A phenylalanine set among helical leucines is the most distinctive residue of this site on the target, a bacterial nucleotidyltransferase family protein. The site also includes aspartates on strands and a stretch containing glycine and proline.

Target sequence: MLAQGSTLQSVVRHAEELRAAIGPLGGHNLAVFGSVARGEDRADSDVDLLIDLDEGTGLFALLRMQRLAEDILQRTVDLVPRSGLKPDVAARAFSEAVPLCDHRDRGFDSAVPDNRHR

Starting minibinder, 73 residues: QEEEEDEDEKRQEKLFRKFFKEIEEEFKRLKKKGKFEEIRSILKAVKRFMRKMAGNPEFFKKYFKRLLSIIKQ

The predicted pose of the binder on its target:
Amino acid sequence: MLAQGSTLQSVVRHAEELRAAIGPLGGHNLAVFGSVARGEDRADSDVDLLIDLDEGTGLFALLRMQRLAEDILQRTVDLVPRSGLKPDVAARAFSEAVPLCDHRDRGFDSAVPDNRHR
Amino acid sequence: QEEEEDEDEKRQEKLFRKFFKEIEEEFKRLKKKGKFEEIRSILKAVKRFMRKMAGNPEFFKKYFKRLLSIIKQ
């Protein structure tokens, strides 16, 4: 009972730390999706994160971001670029996503995906 | 349905082609330095990404095979 949503709370609590680690490497717009976002995770569940990559940011920076996120969360993390998802998979992921960026101001409308960076 | 899926697969393939260029160059560099464990770690991560993106299995197989051939040279 207490395990439901506890992983999500932990990820959200580390949102600033995740952003600080990943931003310099060219990642932004982090959001949790998958079983953790749905509250269906187990204590050992992978943490699925959506991410946008800055122009020029490649796969190796993404892999480094993934390792940093795993160190921060003490969990297996899958960083998935939004641009690489098929539309049907993206629609499911975006509908359940919980944003980790933008602090307080945008935490409540995080379920509405916006892939345009401004 | 087939044409729209074909366009989506082309979009994913386009992204992976850009990543593939980067990976190929890095594998050549890492191979020259003898850093094969780093190459294997990257291959493992690429496999995970492709599974999560629900990509075309035949494209993934071809792409992965090309990367392995670079290691064997």
């Amino acid at each position: 009972m207490l395990a439901q949503g506890s992983t999500l709370q932990s990820v959200v609590r580390h949102a600033e730390e995740l952003r600080a680690a990943i931003g310099p490497l060219g990642g932004h717009n982090l959001a949790v999706f998958g079983s953790v976002a749905r509250g269906e995770d187990r204590a050992d569940s992978d943490v699925d994160l959506l991410i946008d990559l800055d122009e020029g940011t490649g796969l190796f920076a993404l892999l480094r971001m993934q390792r940093l996120a795993e160190d921060i969360l003490q969990r297996t993390v899958d960083l998935v670029p939004r641009s690489g998802l098929k539309p049907d998979v993206a629609a499911r992921a975006f509908s359940e996503a919980v944003p980790l960026c933008d602090h307080r101001d945008r935490g409540f409308d995080s379920a509405v995906p916006d892939n345009r960076h401004r | 349905q087939e044409e729209e899926e074909d366009e989506d697969e082309k979009r994913q393939e386009k992204l992976f082609r850009k990543f593939f260029k980067e990976i190929e160059e890095e594998f050549k560099r890492l191979k020259k330095k003898g850093k094969f464990e780093e190459i294997r770690s990257i291959l493992k991560a690429v496999k995970r990404f492709m599974r999560k993106m629900a990509g075309n299995p035949e494209f993934f197989k071809k792409y992965f095979k090309r990367l392995l051939s670079i290691i064997k040279q």

In the starting design, binder F19, E22, I23 and E26 on helix 1 lay against target G58, L59 and F60. On helix 2, binder F49 met the target leucines, while R48 and K52 paired with the aspartates. Each mutant was made from, and compared with, the best design so far, called the baseline. All structures and binding effects were computed and would need experimental confirmation.

## Mutant 1: E22F, A54V

Placed in the baseline, E22F with A54V was predicted to be strongly unfavorable to binding. Binder E22 had rested against target G58 and F60 and hydrogen-bonded to the L59 backbone, a bond that a phenyl ring cannot make. Binder A54, in a loop, had only grazed target K86 and V89. The mutant could not be placed reliably, and the two effects were not separable.

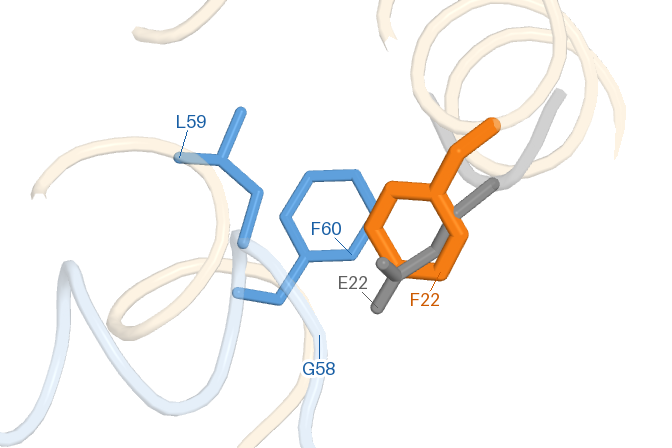
E22F is overlaid on the earlier pose near target G58, L59 and F60, with the old side chain gray, the new one orange and target residues blue. These views use one predicted model apiece and draw its polar contacts as dashes; a bond that most other predictions lack is treated as absent in the text.

## Mutant 2: E22N, A45L, K52M

Judged against the baseline, E22N, A45L and K52M conferred greatly diminished predicted binding, with no dependable pose. Binder E22 lost its charge, and the side chain facing target L63 grew larger. Methionine also could not replace the salt bridges from binder K52 to target D48 and D78. Any of these changes may have contributed.

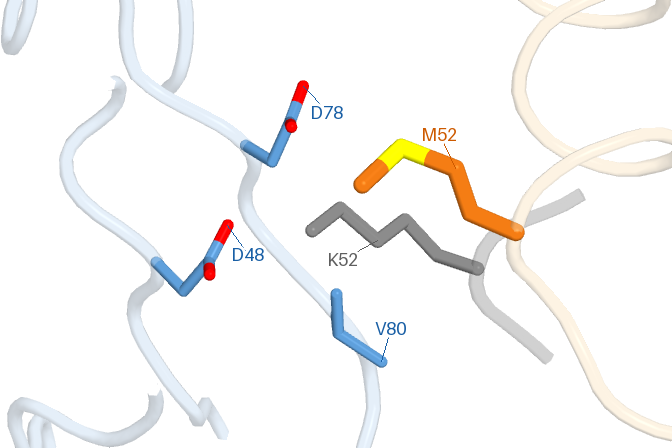
K52M is overlaid on the earlier pose beside target D48, D78 and V80.

## Mutant 3: D8G, M53L

D8G with M53L seemed to help modelled binding, and both entered the baseline. On helix 1, glycine only brushed target P87, where aspartate had packed. On helix 2, leucine met target G84 as methionine had. Binder R48 also gained a salt bridge to target E70, but the contacts did not reveal which mutation helped.

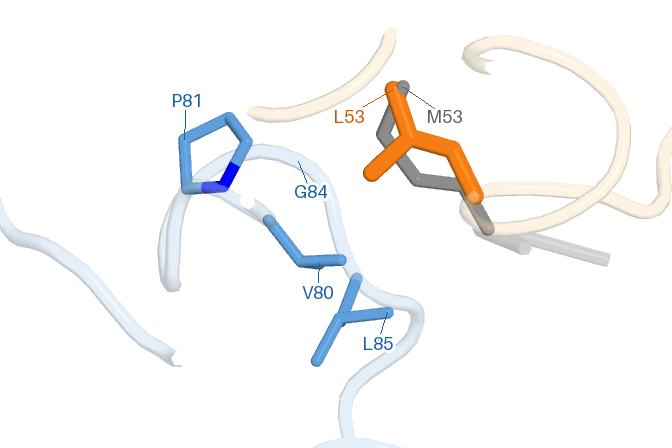
M53L is shown with target V80, P81, G84 and L85.

## Mutant 4: R48Q, K52Q

In the new baseline, R48Q with K52Q appeared unfavorable to computed binding. Binder R48 had formed salt bridges with target E70 and D78 and a hydrogen bond to the V77 backbone, whereas Q48 held no steady contact. Binder Q52 hydrogen-bonded to target D78 in place of lysine's salt bridges. Neutral amides were probably poor substitutes for positive charges at this acidic patch.

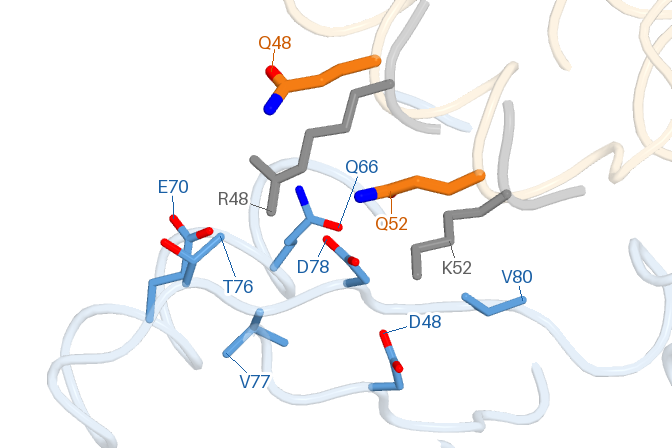
R48Q and K52Q are shown with target D48, E70, V77 and D78.

## Mutant 5: E4Q, E22K, E26R

Relative to the baseline, E4Q, E22K and E26R gave much weaker predicted binding and no trustworthy pose. On helix 1, binder E4 had made no lasting contact, and E26 had touched target F60. Binder E22 had hydrogen-bonded to the backbone of target L59 and F60, where a helix begins. Backbone NH groups there would be expected to suit a carboxylate better than lysine, although E22K was not isolated.

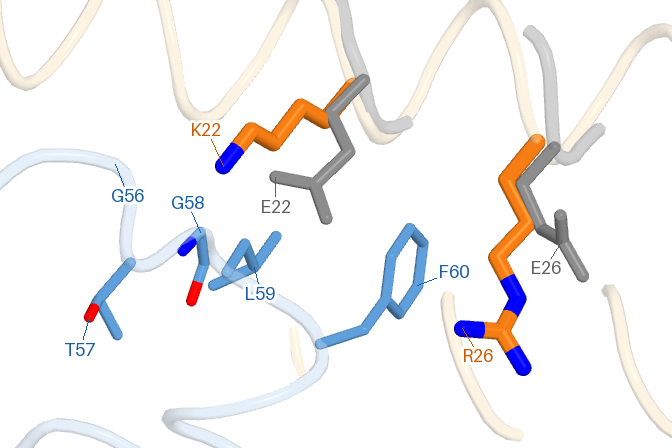
E22K and E26R are overlaid on the earlier pose near target G58, L59 and F60.

## Mutant 6: F16Y, E26I, R48S

F16Y, E26I and R48S together seemed to hurt modelled binding. Binder Y16, on helix 1, gained a hydrogen bond to the backbone of target G84, and binder I26 kept the contact with target F60. Binder S48, however, lost arginine's links to target E70, V77 and D78, which plausibly outweighed the new bond.

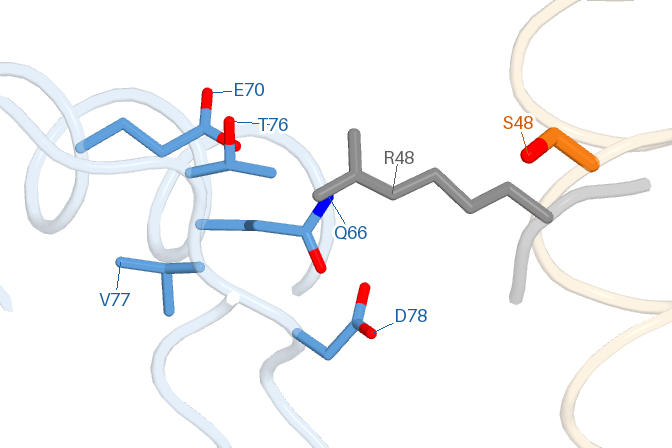
R48S is shown with target E70, V77 and D78.

## Mutant 7: E22R

E22R alone was predicted to be highly unfavorable to binding, and no reliable complex emerged. Changing this binder position was therefore enough to cause a large loss. Arginine's side chain donates hydrogen bonds, so it presumably could not replace glutamate as an acceptor for the backbone of target L59 and F60.

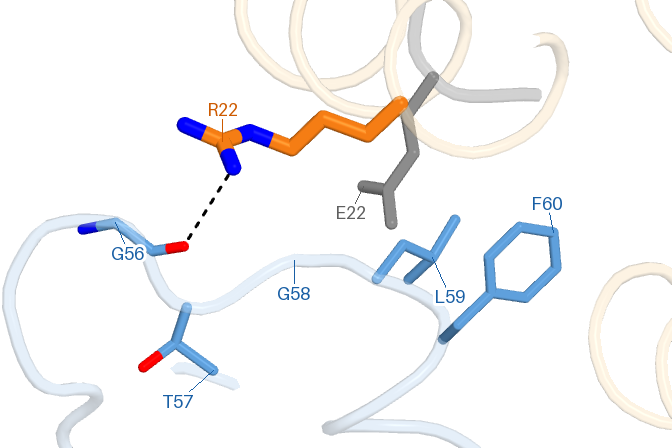
E22R is shown with target G58, L59 and F60.

## Mutant 8: E22R, R48M, K52T

Against the baseline, E22R, R48M and K52T conferred sharply diminished computed binding, again without a credible pose. The mutations removed both the backbone-binding glutamate and the charges that paired with target D48, E70 and D78. Because E22R alone had been so damaging, the cost of the other two could not be judged.

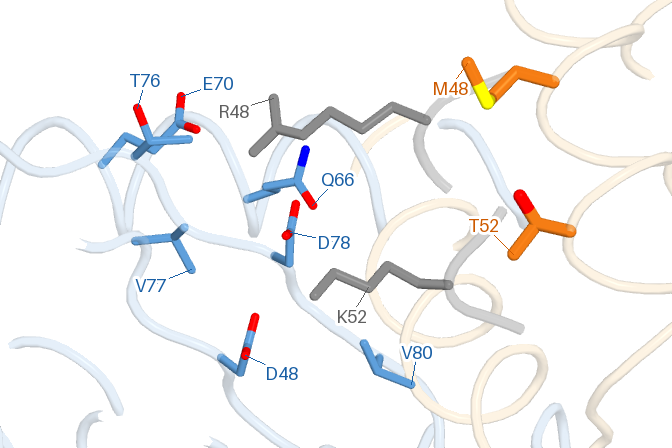
R48M and K52T are overlaid on the earlier pose beside target D48, E70 and D78.

## Mutant 9: E4S, E22V

E4S with E22V seemed to hurt predicted binding severely, leaving the binder's placement uncertain. Binder E4 had no steady partner, so E22V was the likelier cause. Valine's short, nonpolar side chain cannot hydrogen-bond to the target backbone.

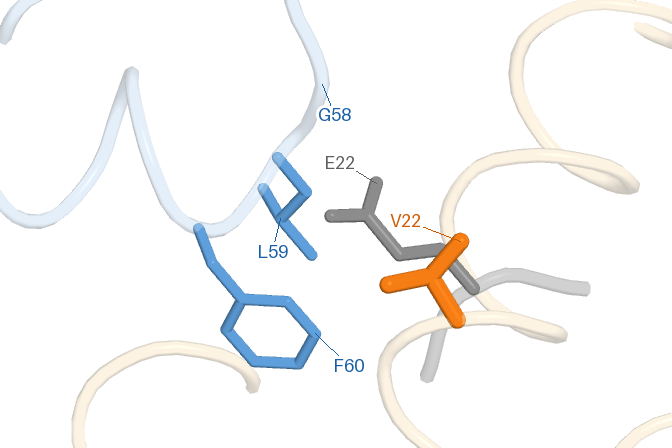
E22V is overlaid on the earlier pose near target G58, L59 and F60.

## Mutant 10: E22A, F49M

Introduced into the baseline, E22A with F49M appeared very unfavorable to modelled binding and yielded no convincing pose. Alanine removed the carboxylate, while methionine replaced a ring that had packed against target L59, L62 and P81. The loss of binder E22 could account for the result, so the effect of F49M remained unknown.

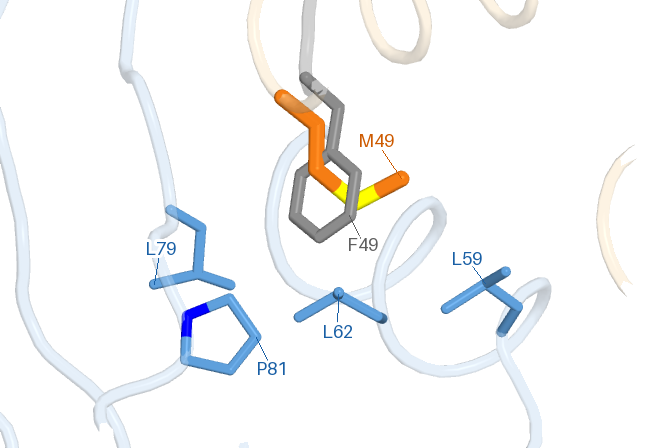
F49M is shown with target L59, L62, L79 and P81.

## Mutant 11: F49L

Compared with the baseline, F49L conferred improved predicted binding and was carried forward. Leucine only lightly touched target L59, L62, L79, V80 and P81, in the hydrophobic patch where the ring had packed. Meanwhile, binder K52 gained contact with target V80, and binder L53 formed a backbone-to-backbone hydrogen bond with target K86. The smaller side chain may have let helix 2 settle more closely.

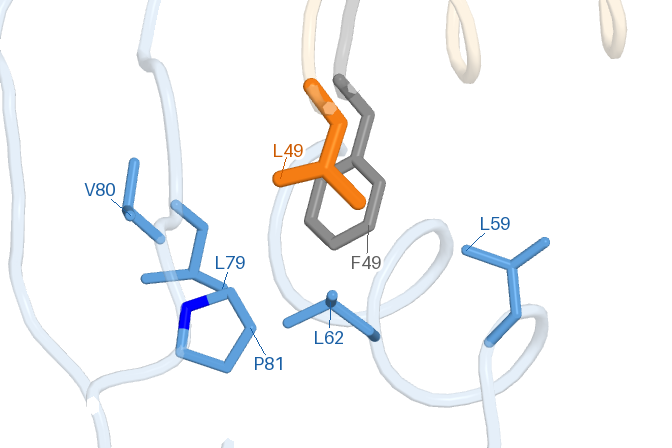
F49L is shown with target L59, L62, L79, V80 and P81.

## Mutant 12: I23F, L53D

I23F with L53D seemed to hurt computed binding greatly. Binder F23 still met target L59, but D53 lost leucine's packing against target P81, G84 and L85 and its backbone bond to K86. The salt bridges to target D48 and D78 passed from binder K52 to R51. A charge at this largely nonpolar spot probably displaced helix 2, though I23F may have contributed.

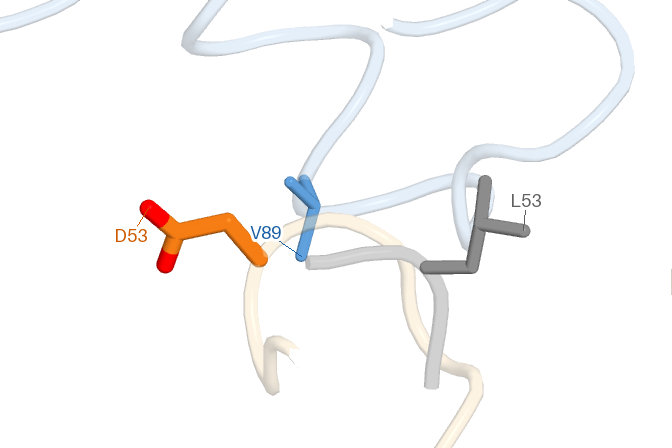
L53D is shown near target V89, with the old binder overlaid on the new pose.

## Mutant 13: L53M, F64M

L53M with F64M appeared inconsequential for predicted binding, and the baseline was kept. Binder M53 preserved the packing against target P81, G84 and L85, although without the backbone bond to K86. Binder position 64, on helix 3, made no steady contact either way. Position 53 apparently accepted either hydrophobic side chain.

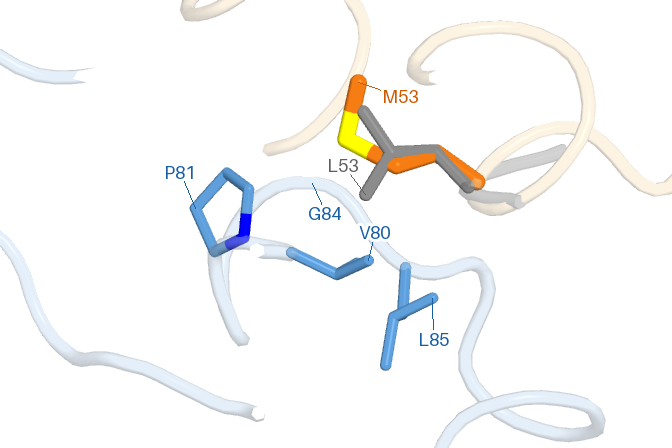
L53M is shown with target V80, P81, G84 and L85.

## Mutant 14: E9M, R48S

Judged against the baseline, E9M with R48S conferred diminished modelled binding. Binder position 9, on helix 1, shifted its contact from target P87 to K86. At binder position 48, the salt bridge to target D78 became a hydrogen bond, suggesting that the lost charge mattered.

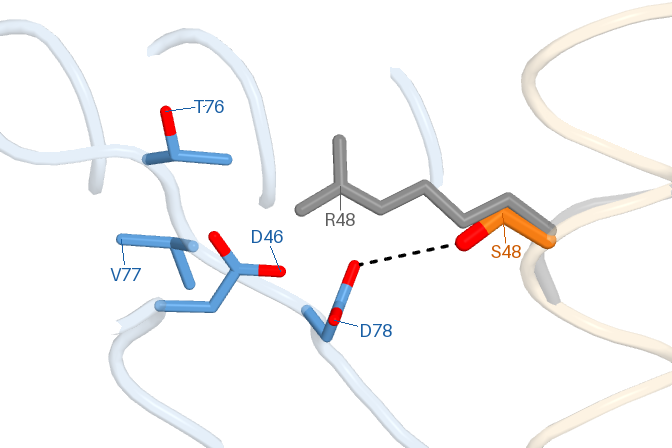
R48S is shown with target D46, T76, V77 and D78.

## Mutant 15: E9M

E9M alone seemed not to matter for computed binding and was not retained. Methionine kept glutamate's contact with target P87 and added one with K86, to no evident benefit. This pointed to R48S as the cause of the preceding loss.

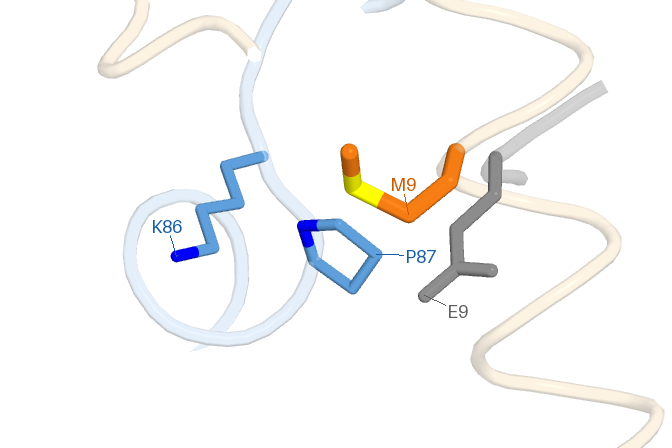
E9M is shown with target K86 and P87.

## Mutant 16: D6S, E26R, A54G

Placed in the baseline, D6S, E26R and A54G were predicted to favor binding, and all were kept. Binder position 6, on helix 1, still lacked a steady partner. Binder R26 lay against target F60 as glutamate had, and binder G54 still skimmed target K86 and V89. These contacts did not explain the gain.

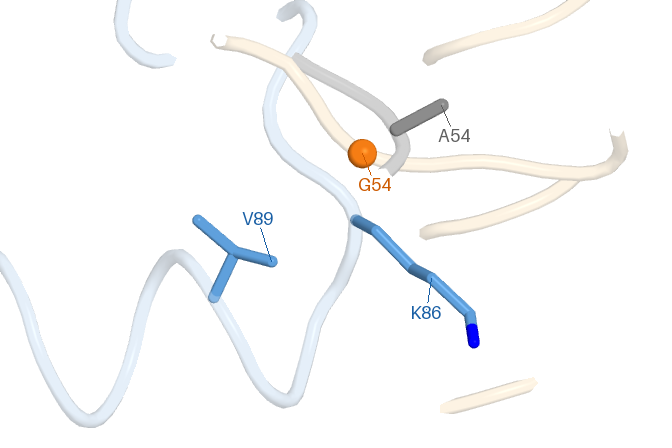
A54G is shown with target K86 and V89.

## Resulting design and target preferences

The best design carried D6S, D8G, E26R, F49L, M53L and A54G, and was predicted to bind far better than the start, with a confidently modelled interface.

Final sequence: QEEEESEGEKRQEKLFRKFFKEIEERFKRLKKKGKFEEIRSILKAVKRLMRKLGGNPEFFKKYFKRLLSIIKQ

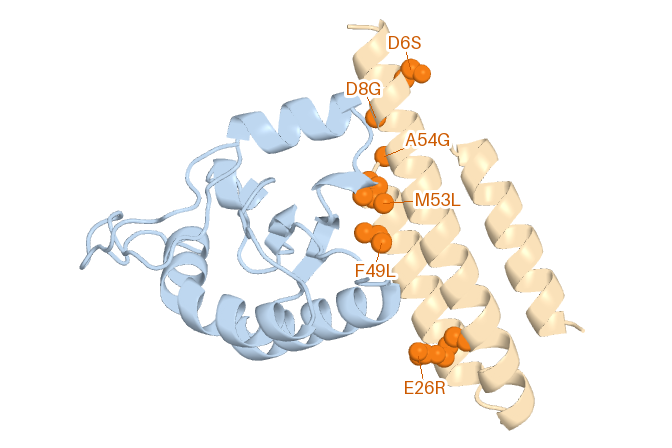
The final complex is shown with the target pale blue, the binder pale orange and side chains that differ from the start as orange spheres.

Above all, the predictions favored glutamate at binder position 22, hydrogen-bonded to the backbone where the target helix bearing L59 and F60 begins. Every mutant that replaced it fared far worse, although only arginine was tested alone. Binder F19, I23, R26, I42 and A45 covered the surrounding hydrophobic surface, and position 26 kept its contact with acidic, basic or aliphatic side chains.

On helix 2, the predictions favored positive charges at binder R48 and K52, facing the acidic patch around target D78. They preferred leucine to phenylalanine at binder position 49, and accepted leucine or methionine at position 53, against target P81, G84 and L85. They argued against replacing binder E22, neutralizing R48 and K52, or placing an acidic side chain at position 53.